# A nanobody against a NIPSNAP domain, mutation by mutation

Let's begin with an arginine. It rises from a β-strand of our target, a NIPSNAP domain-containing protein from a Chloroflexota bacterium, and carries its positive charge into a site otherwise rich in aromatic rings and methionines. Our binder is a nanobody, and we number both chains sequentially, without an antibody scheme. Every structure here is modeled, so every effect on binding is a prediction rather than a measurement.

Here is the target: MAIVHRRTFFGKPGEGDKIIALLKQGEKLFIKFGMKYKARILSDYNSGRTDRIIWEWEVSSLGQLDADMEKAMKDPKAGAEFGAWFGKLTPLITHAEVDNLAVK

And here is the starting nanobody: DVQLVESGGGLVQAGGSLRVSCAASGRDIDSLTMGWFRQAPGKEREFVAAINPFPYLKYYADSVKGRFTISRDSAKNTVYLQMNSLKPEDTAVYYCAATGDLDTSGIGGADYYDYWGQGTQVTVSS

Computed backbone of the complex, before any changes:
């Protein structure tokens, strides 16, 4: 069974393209530390939800996601790099939402 | 609406270990910054540790770094605090706290957190 782990970032007005760029950088960063999932970054297409950016990962289970993150964070470089990356992201958004969706 | 229930407190000898747990309900912990605070008698509530929901950054008070580990089990919607090398100074009521705020600049402050558990007593004998 697969789980789609979806994060929706609600960008401040005009920040959508910067958020996309940061998520692309984040994807490379997570792969660098061993988190290689089928993933996609989605933006609004004519629905009026401007600057809303979605990042989805397909994972085998939430347990595996937790384990992979714990393994990555054992490297002190991962904490520093994720922290620096996240610090660039948070000023661009008002909030985020998470959905975990089962693939039937 | 988020409810938090701590468990796993108890009496332990100095140098020992104990794990406390915080079961969350109402919201998925994948959307919450989760924290641990503690309060000794006659003292203010102090920050111990926190973990954000993404990208899983962990924060510790200097007094517990290297001894305490925060972790989580998303399938059980639960956060843990593993406390090793316990000292009598670690004796306190341990509170679980949560917020949906992603800005981590305030993560060490009690006012940052919107939801609180009732606490679990940890007592470290000398």
């Amino acid at each position: 069974m697969a789980i789609v782990h979806r994060r929706t970032f609600f960008g401040k007005p005009g920040e959508g393209d910067k958020i996309i760029a940061l998520l692309k950088q984040g994807e490379k960063l997570f792969i660098k530390f061993g988190m290689k999932y089928k993933a996609r970054i989605l933006s609004d297409y004519n629905s009026g939800r401007t600057d809303r950016i979605i990042w989805e990962w397909e994972v085998s289970s939430l347990g595996q996601l937790d384990a992979d993150m714990e393994k990555a964070m054992k490297d002190p470089k991962a904490g520093a790099e994720f922290g620096a990356w996240f610090g660039k992201l948070t000023p661009l958004i008002t909030h985020a939402e998470v959905d975990n969706l089962a693939v039937k | 609406d988020v409810q938090l229930v701590e468990s796993g407190g108890g009496l332990v000898q100095a140098g020992g270990s104990l794990r406390v747990s915080c079961a969350a309900s109402g919201r998925d912990i994948d959307s919450l910054t989760m924290g641990w605070f503690r309060q000794a008698p006659g003292k203010e509530r102090e920050f111990v540790a926190a973990i954000n929901p993404f990208p899983y950054l962990k924060y510790y008070a200097d007094s517990v770094k290297g001894r305490f580990t925060i972790s989580r089990d998303s399938a059980k919607n639960t956060v843990y605090l593993q406390m090793n090398s316990l000292k009598p100074e670690d004796t306190a009521v341990y509170y679980c706290a949560a917020t949906g705020d992603l800005d981590t600049s305030g993560i060490g402050g009690a006012d940052y957190y919107d939801y609180w558990g009732q606490g679990t007593q940890v007592t470290v004998s000398s």

That arginine is the target's R7. Beside it, the nanobody's CDR2 lays F54, P55 and L57 against an aromatic surface that includes target F30, F82 and F86. CDR1 and CDR3 touch the strand running from target A96 to N100, while nanobody K58 and framework R72 form salt bridges with target E70 and D66.

Each mutant is built on the best design so far, which we call the parent. Mutations always refer to the nanobody.

## L57T and L102R

As a result of L57T and L102R, predicted affinity falls sharply. In the parent, CDR2's L57 rests on target F82, G83 and F86, and CDR3's L102 on target A96. The mutant cannot be placed reliably. Losing nonpolar contact is a plausible cause, but we cannot separate the mutations.

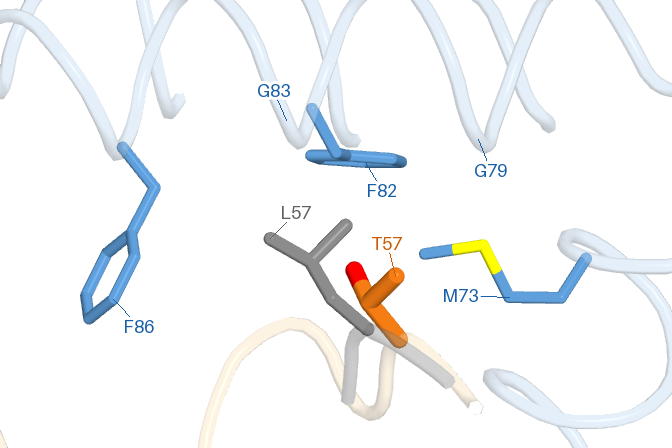
L57T near target F82, G83 and F86, with the old side chain gray, the new one orange and target residues blue. In every panel, a dashed line is a polar contact in that particular model; only those that persist from model to model count as bonds in the text.

## L57W

The L57W mutant has lower predicted affinity than the parent. Tryptophan lies over target G79 and G83, giving up leucine's contacts with F82 and F86, and nanobody P53 loses its backbone hydrogen bond to target R7. The bulky ring probably shifts the loop.

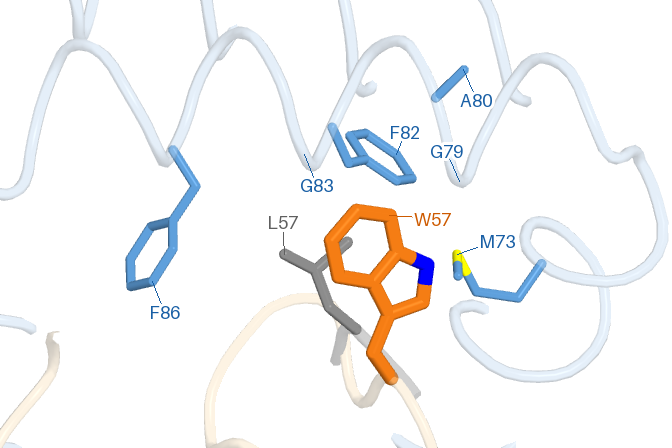
L57W near target G79, F82, G83 and F86.

## L57Y

Swapped into the parent, L57Y also impairs modeled binding. Tyrosine touches target M73, G79 and G83 and hydrogen-bonds to the G79 backbone, but it too leaves F82 and F86. Even with a new hydrogen bond, a large ring seems ill suited to this stretch of helix.

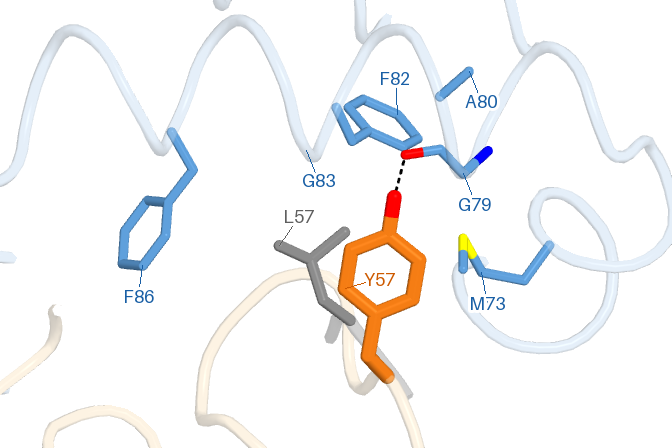
L57Y near target M73, G79, G83 and F86.

## F54L

With F54L in CDR2, predicted affinity increases. Phenylalanine contacts target R7, F30, W55, W57 and W85; leucine keeps R7, F30 and W57. Elsewhere, nanobody S31 gains target E97, and N52 gains target F86 as L57 releases it. Perhaps a smaller, flexible hydrophobe seats more comfortably among these rings. This mutant becomes the parent.

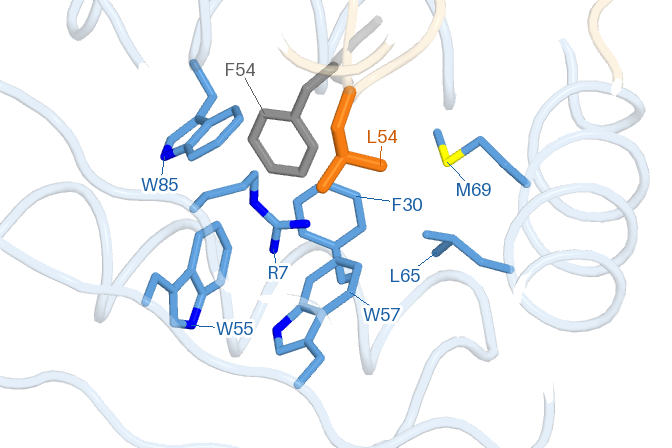
F54L among target R7, F30, W55, W57 and W85.

## L54K and P55I

For L54K with P55I, expected affinity is far below the parent's, and no dependable binding geometry emerges. Lysine would put a positive charge where leucine meets target R7. Isoleucine removes the rigid proline that sits against target F30, F82 and F86. Either could be responsible.

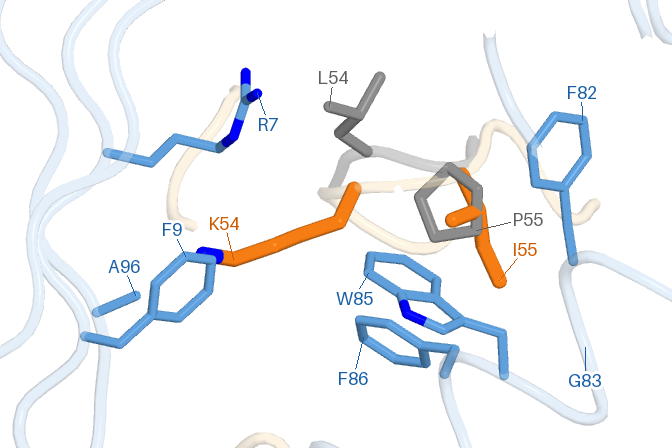
L54K and P55I laid onto the parent's pose, near target R7, F82, W85 and F86.

## P55W

Introduced alone, P55W severely impairs predicted binding. Tryptophan abandons proline's phenylalanine cluster for target R7, W57 and M69. Nanobody L54 loses target F30 and W57, and nanobody R72 trades its salt bridge to target D66 for a position near the like-charged R7. Proline's compact shape apparently helps seat the whole binder.

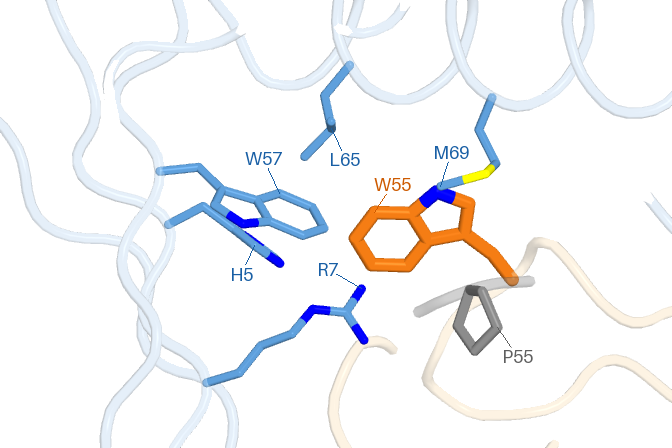
P55W near target R7, W57 and M69, with the old binder laid onto the new pose.

## S31L

As a result of S31L in CDR1, computed affinity drops steeply. Leucine keeps serine's contacts with target E97 and V98 and even adds A96. But look next door: nanobody D28 loses its hydrogen bond to target N100, and D30 leaves target H5. The extra bulk may pry the loop off the strands.

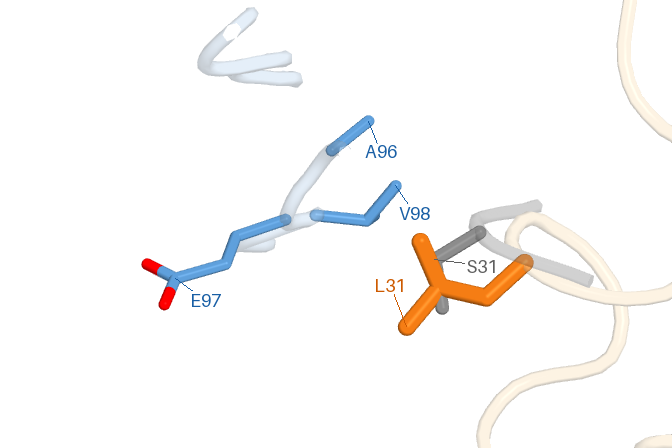
L31 replacing serine beside target A96, E97 and V98.

## R27T and L54V

The mutant carrying R27T and L54V has lower modeled affinity than the parent. CDR1's R27 hydrogen-bonds to the backbone of target A96, whereas threonine finds no lasting partner. Valine keeps leucine's contacts with target R7, F30 and W57, though the nanobody's R72 salt bridge disappears. Both side chains get shorter, and either might account for the loss.

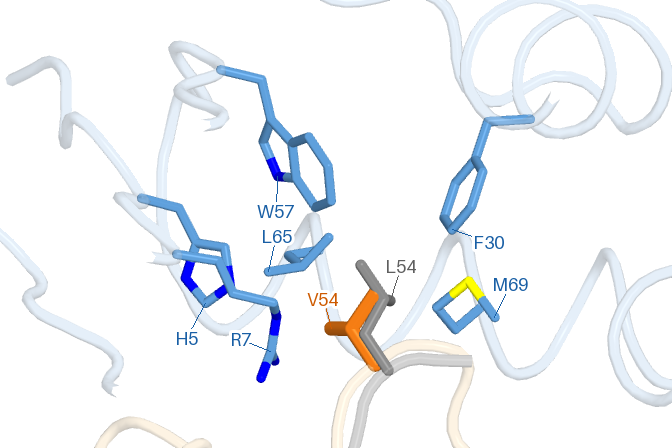
L54V near target R7, F30 and W57.

## K58F and L102D

Placed in the parent, K58F and L102D are predicted to damage binding badly, leaving the mutant without a credible fit. Phenylalanine cannot replace K58's salt bridge to target E70, and aspartate brings a charge to where L102 now leans on target T90. We cannot tell which matters more.

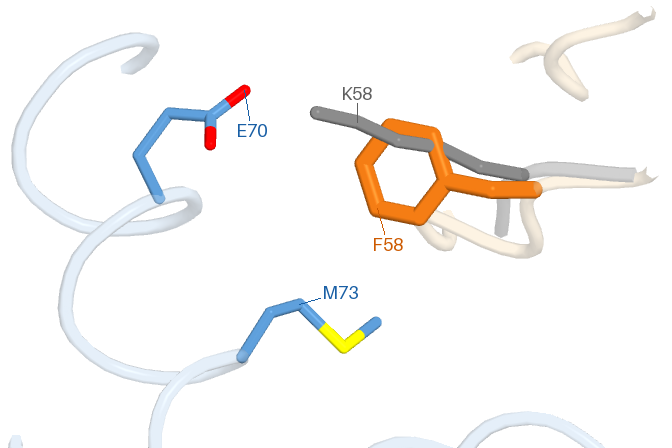
K58F laid onto the parent's pose, near target E70 and M73.

## L54H

With L54H, expected affinity decreases. Histidine retains leucine's partners, hydrogen-bonds to target R7 and reaches target W85, while nanobody R72 loses its salt bridge. Notice that phenylalanine also reached W85 and also ranked below leucine. That suggests a ring fits less well here, and burying a polar one may carry its own cost.

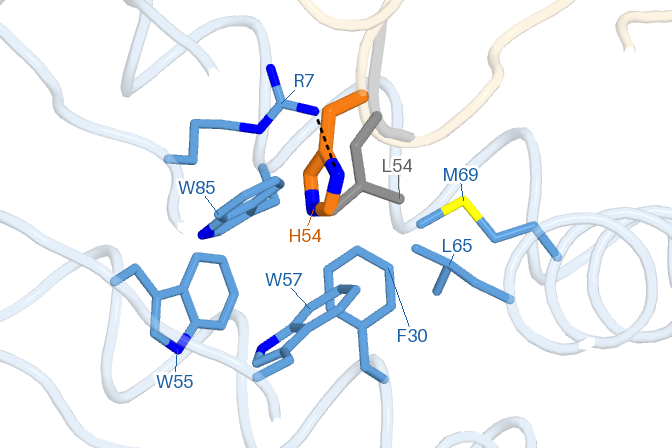
L54H among target R7, F30, W57 and W85.

## L102I and D103Q

For the CDR3 mutant with L102I and D103Q, predicted affinity is lower than the parent's. Isoleucine extends leucine's contact with target T90 to F86 and I93. Glutamine hydrogen-bonds to T90, which aspartate only grazes. These apparent gains do not explain the result, although nanobody L54 does lose target W57.

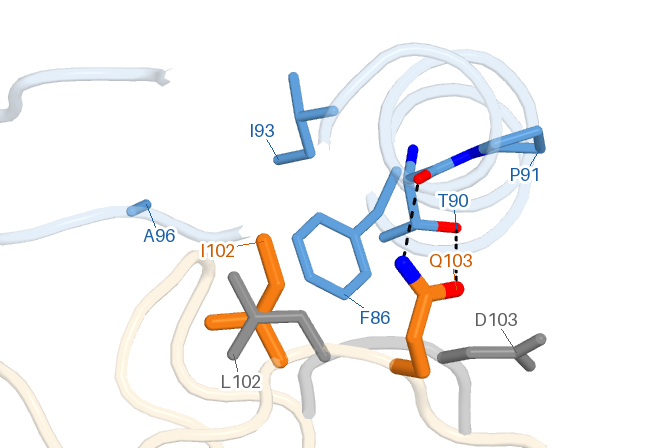
L102I and D103Q near target F86, T90 and I93.

## L57Q

Swapped into the parent, L57Q leaves modeled binding about the same. Leucine, which in this parent lies on target G79 and G83, gives way to a glutamine touching target M73. So position 57 can accept a polar residue, perhaps because a flexible chain adapts where large rings cannot. We keep leucine.

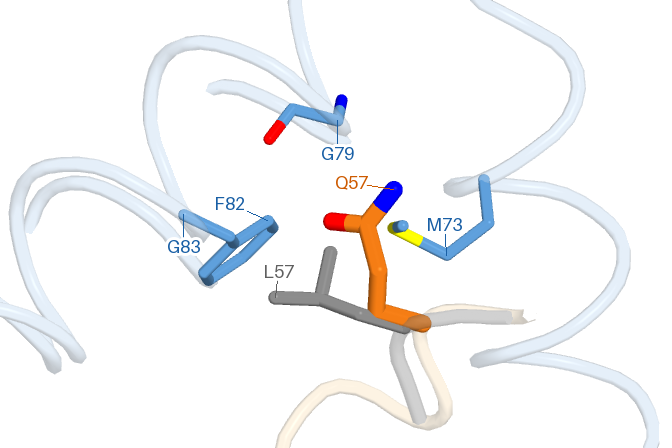
L57Q near target M73, G79 and G83.

## G100R and D103N

As a result of G100R and D103N, predicted affinity rises. Glycine has no stable target contact, while arginine brushes target T94 and H95. Asparagine, like aspartate, just skims target T90. In CDR2, P55 gains target M69 and L57 regains target F86. Making CDR3 more positive might suit a site bearing acidic residues, but neither mutation is tested alone. Both enter the parent.

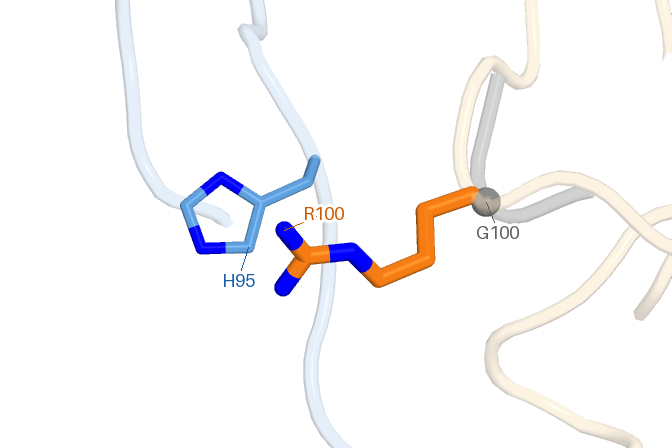
G100R beside target H95.

## R27G

The R27G mutant has far lower computed affinity than the parent. Arginine here makes only glancing contact with target E97, and glycine makes none that lasts. Yet nanobody D28 loses target V98, and D30 loses its hydrogen bond to target H5. Arginine may help organize CDR1, which a flexible glycine could loosen.

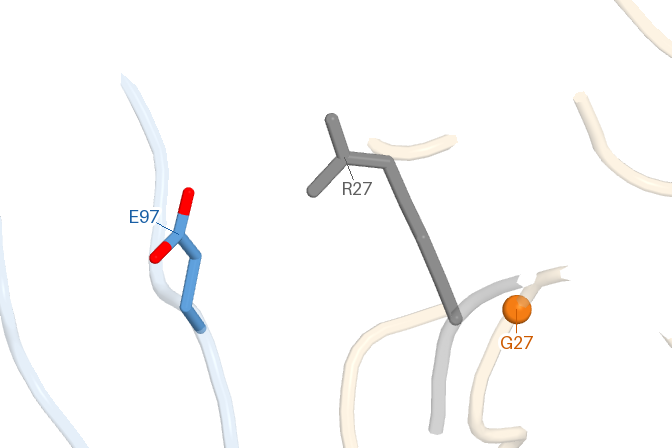
R27G near target E97.

## N52T

Put into the parent's CDR2, N52T boosts predicted binding. Both asparagine and threonine rest against target F86, and neighboring P53 loses its contact with that ring, so the contacts alone do not explain the gain. Threonine's methyl group may offer a better nonpolar surface. We carry it forward.

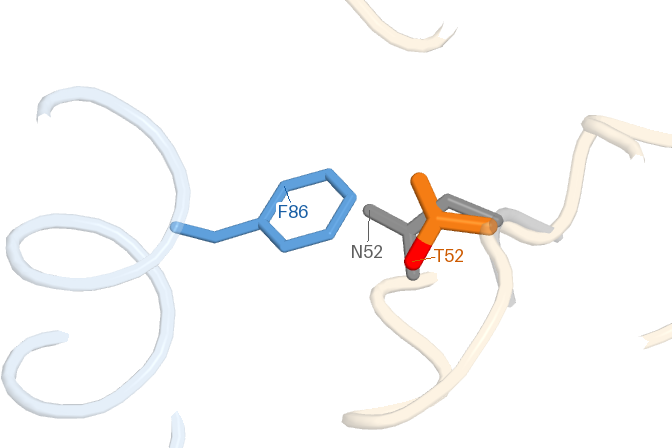
N52T beside target F86.

## S105D

With S105D in CDR3, expected affinity holds roughly steady. Neither serine nor aspartate engages the target consistently, which probably explains why the added charge matters little. Serine stays.

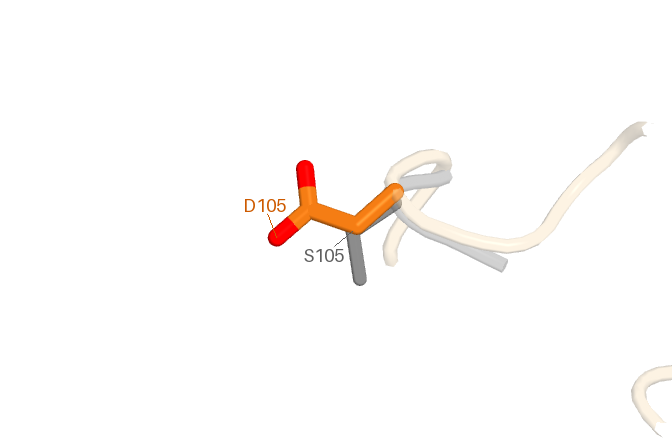
S105D, with no target residue close enough to be drawn.

## What this target wants

The best design combines F54L, G100R, D103N and N52T. Its interface is modeled with confidence, and its predicted binding is far better than that of the starting nanobody.

Here is its sequence: DVQLVESGGGLVQAGGSLRVSCAASGRDIDSLTMGWFRQAPGKEREFVAAITPLPYLKYYADSVKGRFTISRDSAKNTVYLQMNSLKPEDTAVYYCAATRDLNTSGIGGADYYDYWGQGTQVTVSS

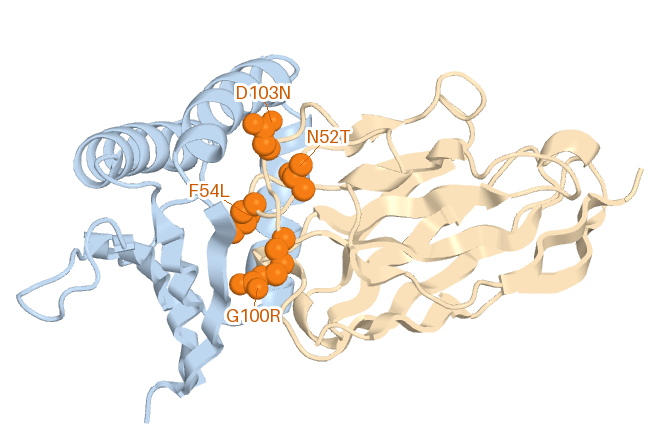
The final complex, with the target pale blue, the binder pale orange and side chains that differ from the start as orange spheres.

The predictions favor a compact, largely nonpolar CDR2 at the center. Leucine at 54 meets target R7, W57, L65 and M69; proline at 55 nestles against target F30, M69, F82 and F86; and threonine at 52 rests on target F86. Position 57 takes leucine or glutamine.

Around that core, the favored design is polar. Its K58 pairs with target E70, and its Y56, R72 and S74 engage target D66, although their separate contributions are untested. In CDR1, the models prefer arginine at 27 and a small serine at 31, with D28 and D30 hydrogen-bonding to target N100 and H5. In CDR3, they favor arginine at 100, which finally hydrogen-bonds to target H95, together with asparagine at 103, while L102 stays on target T90.

What the predictions discourage is aromatic rings at 54, 55 and 57, leucine at 31 and glycine at 27. And be wary of judging a mutation by its own new contacts: on this target, they often come at the expense of a neighbor's.